Substitutions in an antibody Fv against a DUF1488 family protein

The target was a DUF1488 family protein from Lichenibacterium.

Target sequence: MPLKPTRLPAEEERFEVRFIMREGEEEVDCFVDESAIEDLDGGEDDALVERFGRHRALFEAIASWLHDEGEIPRVELHHVVQFRER

Starting Fv, with the heavy chain (HC) and light chain (LC) each numbered sequentially: VH: QVHLVQSGSELKKPGASVKVSCKASGYSIEDHSMKWVRQAPGQGLEWMGWINQEFGLTAYAQGFTGRFVFSLDTSVDTAFLEISSLKTEDTGIYYCATNAKEYDSSGDEYVVPFAVWGRGTLVTVSS VL: QSVLTQPPSASGTPGQSVNISCSGSSSTIGRHYVYWYQQLPGTAPKLLIYRDKKRPSGVPDRFSGSKSDTSASLAISGLRSEDEADYYCATLDDNSMFLLFGGGTKLTVL

Backbone model:
């Protein structure tokens, strides 16, 4: 089974959001670029982490896919485009 | 346990075509990417690309966009690599590879990427 | 274009330890998981290390991986004659999730 969600809060960092998922008993750092969030959420007056949170399930699915393919689960705009077009 | 069984070696002339098969057992190719890797004689490993049924995606590395086609037949859990207009520089061993699944001490499943490899198929292209 | 550089050869004596280096950059090794493969003569590659330092089931703990921001290392302790093989490091490409392999290191056990 791919990465599983956690209840841990996401954190805004410089130009990205960091969030934690789980594989078995291990915590896995995941990231979403600002540009990926901006593509989906035009709430530019809100904090990046709040904009992320409105689309968290989608970013979690993409992160899980990246991790299963052997990548660090860092979600970028081109991953969102690719995933949306499937 | 997952196994990948590849078709036997091929001897071809330039300009011909070849189709290499990679049959998965203990594994559904619908759920995971199948990866292809080439190794020319006496050379290192060269990534060719992958095909993923679940996401409907196929990706080819630079240099493999054209004469190389990946495909799947999920009814027999078999992946295929087809090479058209064969050239002598296509001579090499072609591997298929995929993920393994393992389990931790709590019984939770995790993925080991790039862990399961076929034995390779030698394709020789000579006049 | 991303390049992973390995020494073309390495050697050691039985029972000793050896390290095989893999040089890249912060944009390759620093941004991507590192994988290590063993290829015995005439056989398919075998995964030794995945996601920087993890071992698949069945790989003995005398094989270990480590990395910094720009380089990675495979350590083999308790060296045995059957460890004589080619060793490859690899990382994924940024955009297409392709493994980029290093040139390989031929390990000789004297």
């Amino acid at each position: 089974m791919p990465l599983k969600p956690t209840r841990l809060p996401a954190e805004e960092e410089r130009f990205e959001v960091r969030f934690i998922m789980r594989e078995g008993e291990e915590e896995v750092d995941c990231f979403v670029d600002e540009s990926a969030i901006e593509d989906l959420d035009g709430g530019e007056d809100d904090a990046l982490v709040e904009r992320f949170g409105r689309h968290r399930a989608l970013f979690e699915a993409i992160a899980s896919w990246l991790h299963d393919e052997g990548e660090i689960p860092r979600v970028e705009l081109h991953h969102v485009v690719q995933f949306r077009e499937r | 346990q997952v196994h990948l069984v590849q078709s036997g070696s091929e001897l071809k002339k330039p300009g011909a075509s070849v189709k290499v098969s990679c049959k998965a057992s203990g594994y559904s190719i619908e759920d995971h990417s199948m990866k292809w890797v080439r190794q020319a004689p006496g050379q290192g490993l060269e990534w060719m690309g992958w095909i993923n049924q679940e996401f409907g995606l196929t990706a080819y590395a630079q240099g493999f966009t054209g004469r190389f086609v990946f495909s799947l037949d999920t009814s027999v859990d078999t992946a295929f690599l087809e090479i058209s207009s064969l050239k002598t520089e296509d001579t090499g061993i072609y591997y298929c590879a995929t993920n393994a699944k393992e389990y931790d001490s709590s019984g939770d499943e995790y993925v080991v990427p790039f862990a399961v490899w076929g034995r390779g198929t030698l394709v020789t292209v000579s006049s | 274009q991303s390049v992973l550089t390995q020494p073309p050869s390495a050697s050691g004596t039985p029972g000793q330890s050896v390290n095989i280096s893999c040089s890249g950059s912060s944009s390759t090794i620093g941004r991507h998981y590192v994988y290590w493969y063993q290829q015995l003569p005439g056989t398919a590659p075998k995964l030794l290390i995945y996601r920087d330092k993890k071992r698949p089931s069945g790989v003995p703990d005398r094989f270990s991986g480590s990395k910094s921001d720009t380089s990675a290392s495979l350590a083999i302790s308790g060296l045995r004659s059957e460890d004589e093989a080619d060793y490859y490091c690899a990382t994924l490409d940024d955009n297409s999730m392709f493994l980029l392999f290093g040139g390989g290191t031929k390990l000789t056990v004297l």

All structures and changes in binding were computed, and none was checked by measurement.

Design 1 introduced LC R51N + L92R into the starting Fv, the first template, and the verdict on predicted binding was much worse. In CDR-L2, LC R51 had formed a salt bridge with target E23 and hydrogen bonds with target H67, while LC L92 in CDR-L3 had rested against target G70 and E71. No reliable pose was obtained. Losing the salt bridge or crowding the G70 loop could each have been responsible.

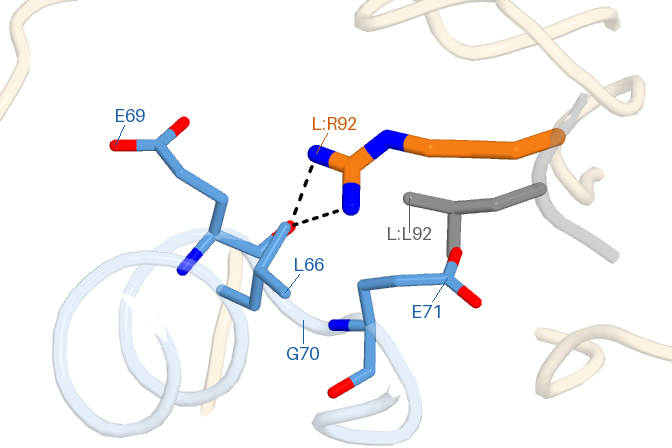
LC L92R near target L66, E69, G70 and E71, with the old side chain gray, the new one orange and target residues blue. Only one of the repeated predictions is pictured each time, with dashes for its possible hydrogen bonds; the text follows the consensus of the predictions, so the two can differ.

Design 2, HC S33G + LC Y35R, was predicted to rank far below the template. It removed two hydrogen-bonding side chains, one linking CDR-H1 to target E69 and the other linking CDR-L1 to the backbone of target G70. The complex could not be modelled with confidence, and the two effects were not separable.

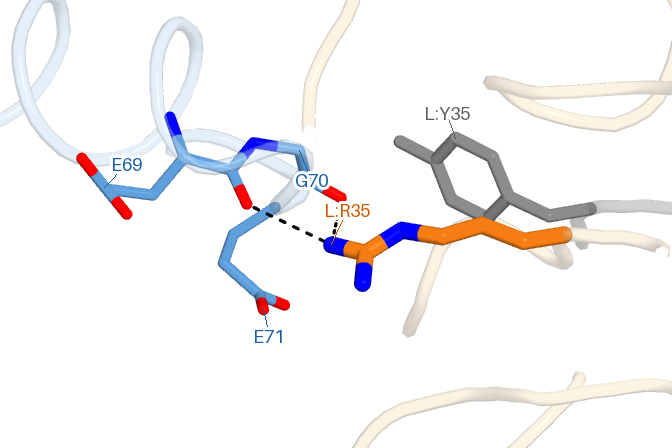
LC Y35R beside target E69, G70 and E71.

Under LC L92W, design 3, predicted affinity held about steady. Tryptophan kept the leucine's contact with target E71 but not with G70. LC H32 lost its hydrogen bond to target E71, and LC M97 exchanged target W65 for H78. The larger ring appeared to be accommodated without benefit, and the template was unchanged.

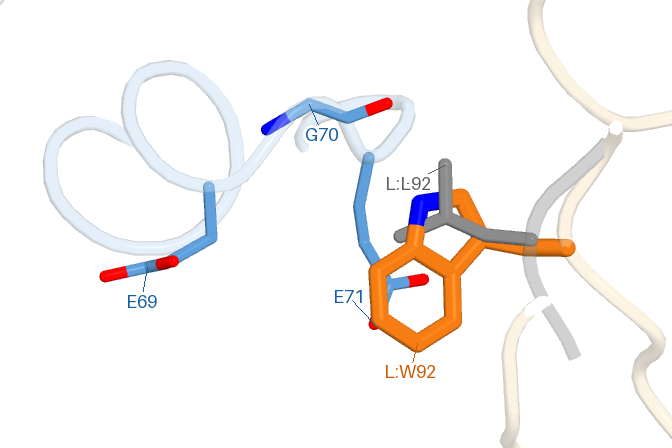
LC L92W beside target E69, G70 and E71.

For design 4, HC H32Y + F55L, the computed verdict was improved binding. HC Y32 lightly grazed target D68, where histidine had made no lasting contact. In CDR-H2, leucine lay against target W65, F83 and R86, as phenylalanine had. These small differences did not clearly explain the gain or assign it to either substitution. Both entered the template.

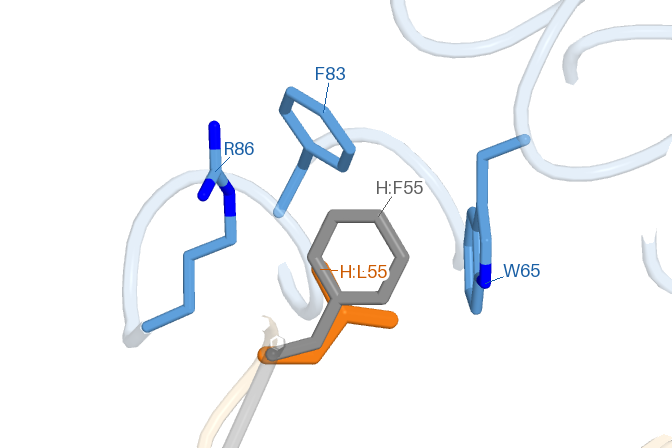
HC F55L with target W65, F83 and R86.

Modelling placed design 5, HC Y32E, below the template. Glutamate gave up the tyrosine's light contact with target D68, and LC M97 lost its packing against target W65 and E69. A carboxylate was probably a poor neighbour for the acidic D68, so tyrosine was retained.

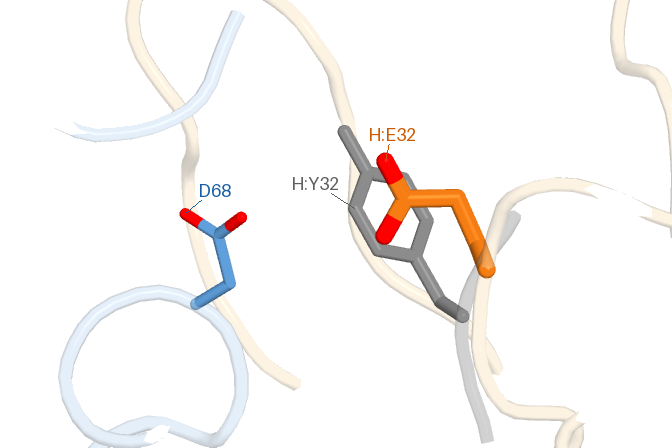
HC Y32E with target D68.

Under HC S33I, design 6, predicted affinity fell sharply. Isoleucine could not replace the serine's hydrogen bond to target E69, and its branched, nonpolar side chain may have fitted badly beside that carboxylate. No dependable pose was available to support this reading, and the substitution was dropped.

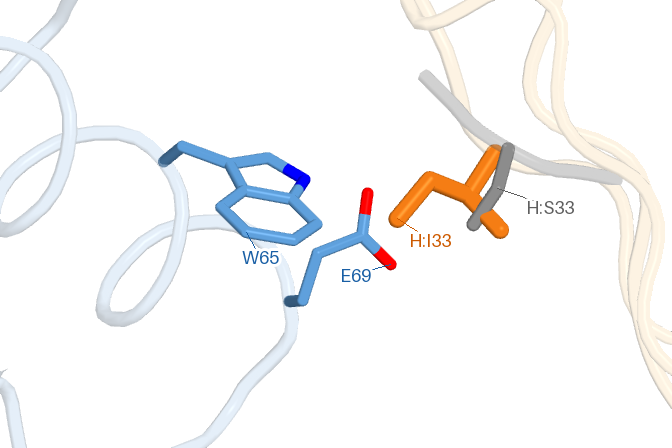
HC S33I laid onto the earlier design's pose, with target W65 and E69.

Design 7 combined HC S33H + LC L92T, and predicted binding improved. HC H33 packed against target W65 and E69, hydrogen bonding to W65 and, through its own backbone, to E69. LC T92 traded the leucine's contact with target G70 for a hydrogen bond to E71, and HC N99 gained a bond to target E69. Both polar side chains plausibly suited this acidic stretch, although neither was tested alone. The pair was carried forward.

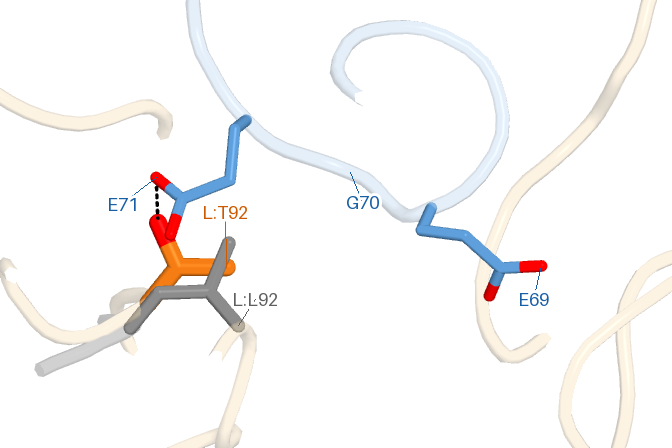
LC L92T beside target E69, G70 and E71.

Design 8, HC P113H, was computed to rank below the new template. This CDR-H3 position still packed against target G70 and gained a hydrogen bond to the backbone of target H67. However, HC Y32 lost contact with target D68, and HC H33 with target W65. The rigid proline, which was kept, may have supported a loop shape worth more than the added bond.

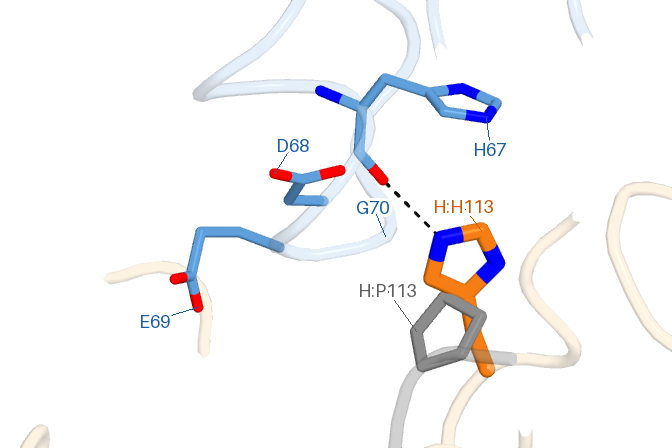
HC P113H with target H67, D68, E69 and G70.

With HC Y110V + LC Y35L, design 9, expected affinity dropped steeply. HC Y110 in CDR-H3 had lain against target E23, and LC Y35 had both packed against target G70 and bonded to its backbone. The aliphatic replacements had less reach and no hydroxyl, and the Fv could not be placed reliably. The template stood.

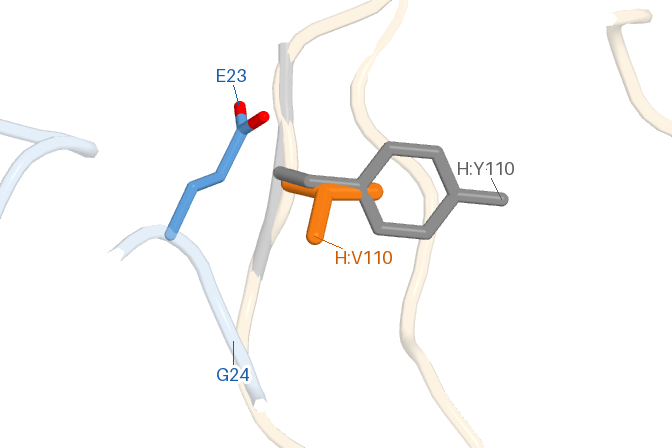
HC Y110V with target E23 and G24.

The predicted verdict on design 10, LC Y33L + Y35A, was much weaker binding. In CDR-L1, LC Y33 had covered target E71 and I72, next to the LC Y35 contact with G70. No trustworthy pose emerged, and both tyrosines were kept. Arginine, leucine and alanine at LC 35 had all accompanied large losses, which suggested a need for tyrosine there, though each came with a second substitution.

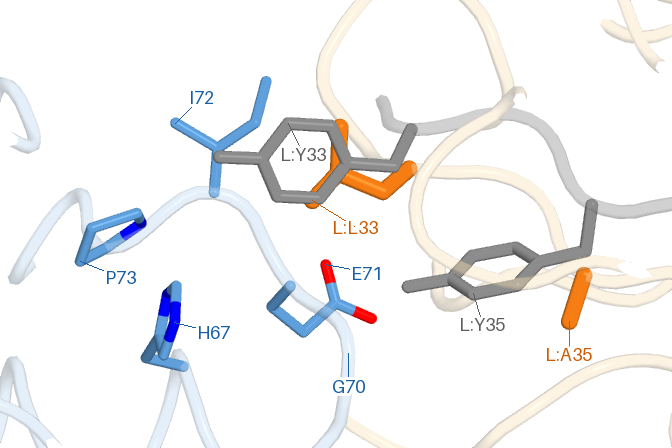
LC Y33L + Y35A with target H67, G70, E71, I72 and P73.

Computation put design 11, HC V111L in CDR-H3, far below the template. Leucine preserved the backbone hydrogen bond to target E23 and the packing against D68, but met target M1 instead of P2. HC Y32 again parted from target D68, and HC H33 from target W65. The longer side chain may have shifted the Fv enough to disturb CDR-H1, and valine stayed.

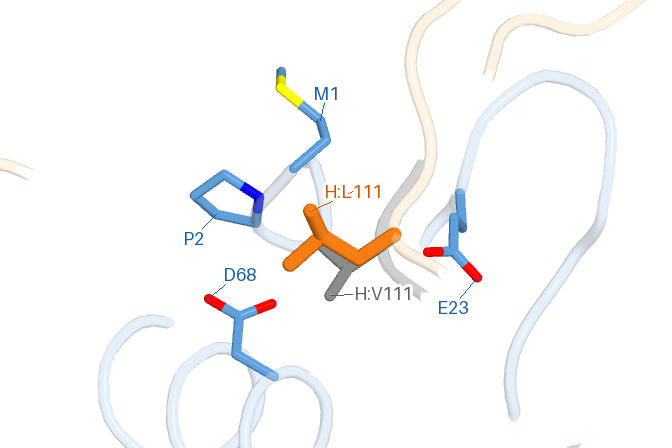
HC V111L with target M1, P2, E23 and D68.

Under HC L55F, design 12, predicted affinity rose, and this reversion became the template. Phenylalanine contacted the same target residues as leucine, W65, F83 and R86, while neighbouring HC E54 gained a salt bridge to R86. LC T92 lost its hydrogen bond to target E71. An aromatic ring probably fitted the two target rings and the arginine better. The result also suggested that HC H32Y had driven the gain in design 4, although the background had since changed.

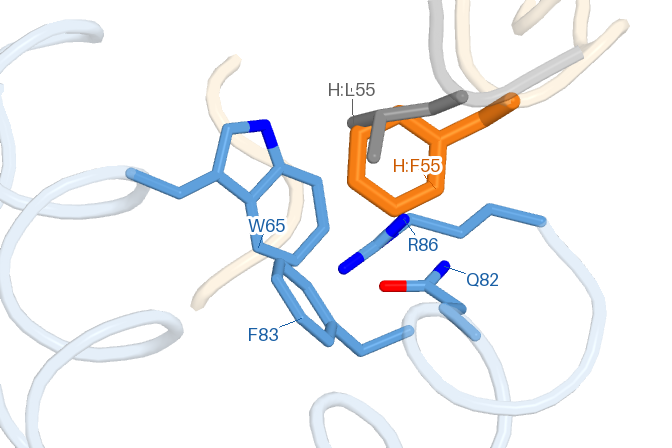
HC L55F with target W65, Q82, F83 and R86.

For design 13, HC D104Y + V111H, modelled binding worsened greatly. In CDR-H3, HC D104 had only brushed target G24 and E25, whereas tyrosine packed against E23 and G24 and bonded to the E23 backbone. HC H111 gained a hydrogen bond to target D68 but lost the valine's contacts with P2 and E23, and HC H33 separated from target W65. Excess bulk at HC 111 would fit design 11 as well, but the tyrosine could not be cleared of a role. Neither was adopted.

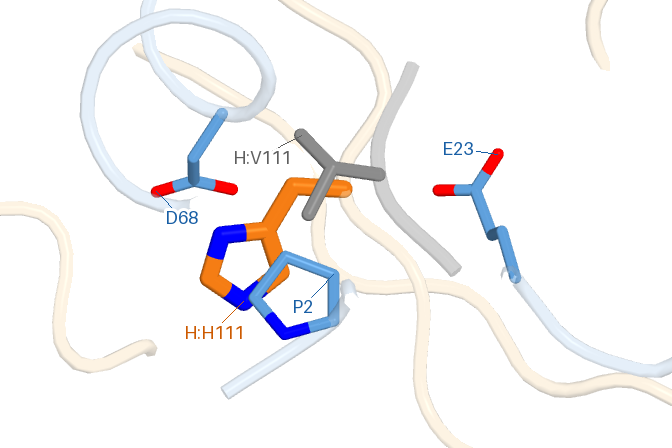
HC V111H with target P2, E23 and D68.

Design 14, HC F55D + LC M97R, ranked far below the template in the predictions. Aspartate made none of the phenylalanine's contacts with target W65, F83 and R86. In CDR-L3, arginine formed a salt bridge with target E69 and a hydrogen bond with Q82, but lacked the methionine's packing against L66 and backbone bond to E71. The new polar contacts apparently did not offset the lost packing, including that of HC H33 against target W65. The pair was discarded.

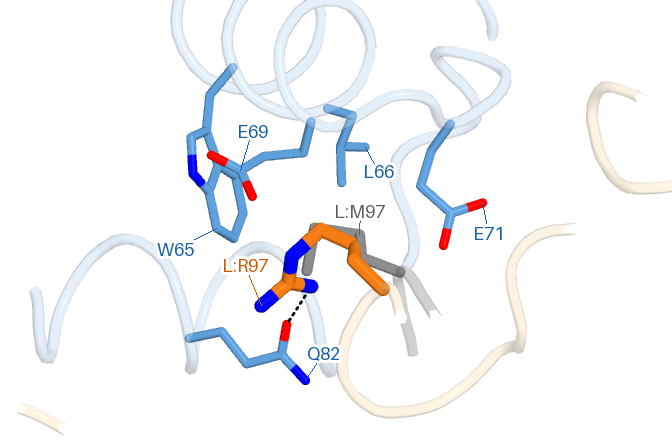
LC M97R with target W65, L66, E69, E71 and Q82.

Under HC F55L + LC M97L, design 15, computed affinity went down markedly. HC L55 no longer reached target F83, LC L97 lost the packing against target E69 and the backbone bond to E71, and HC H33 left target W65. Leucine at HC 55 alone had carried a smaller penalty, judging from design 12, so replacing the flexible methionine with a branched side chain probably added to the loss.

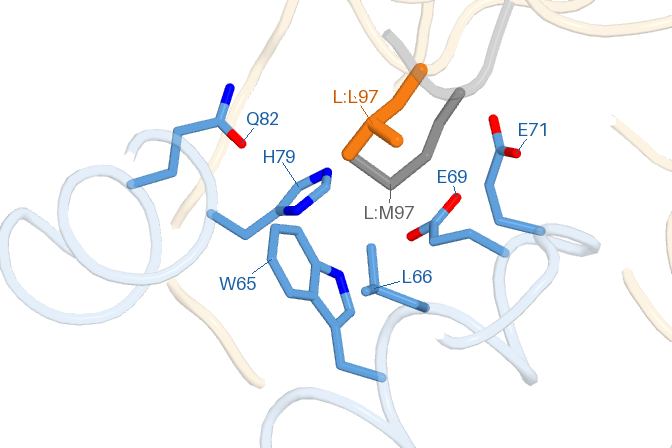
LC M97L with target W65, L66, E69, E71, H79 and Q82.

Design 12 was the best overall and differed from the starting Fv by HC H32Y + HC S33H + LC L92T. Its predicted binding was far better than that of the start, and its interface was modelled with moderate confidence.

Final sequence: VH: QVHLVQSGSELKKPGASVKVSCKASGYSIEDYHMKWVRQAPGQGLEWMGWINQEFGLTAYAQGFTGRFVFSLDTSVDTAFLEISSLKTEDTGIYYCATNAKEYDSSGDEYVVPFAVWGRGTLVTVSS VL: QSVLTQPPSASGTPGQSVNISCSGSSSTIGRHYVYWYQQLPGTAPKLLIYRDKKRPSGVPDRFSGSKSDTSASLAISGLRSEDEADYYCATTDDNSMFLLFGGGTKLTVL

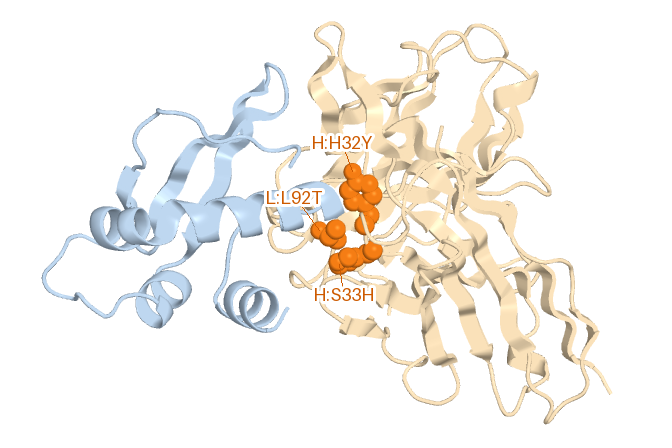
The final complex, with the target pale blue, the Fv pale orange and side chains that differ from the start as orange spheres.

Overall, the predictions favored a binder that enclosed target W65 to I72 with aromatic and hydrogen-bonding side chains. They favored phenylalanine at HC 55 against target W65, F83 and R86, tyrosine at HC 32 beside target D68, and histidine at HC 33 bridging target W65 and E69, together with a small polar threonine at LC 92 near target E71. Compact valine at HC 111 and proline at HC 113 were preferred to larger replacements. Paired substitutions gave less direct support for keeping the tyrosines at LC 33, LC 35 and HC 110, methionine at LC 97, and arginine at LC 51 opposite target E23.

The predictions disfavored an acid at HC 32, isoleucine at HC 33, added bulk at HC 111 and pairs that removed LC Y35. New hydrogen bonds or salt bridges did not rescue any design in which HC H33 lost its contact with target W65.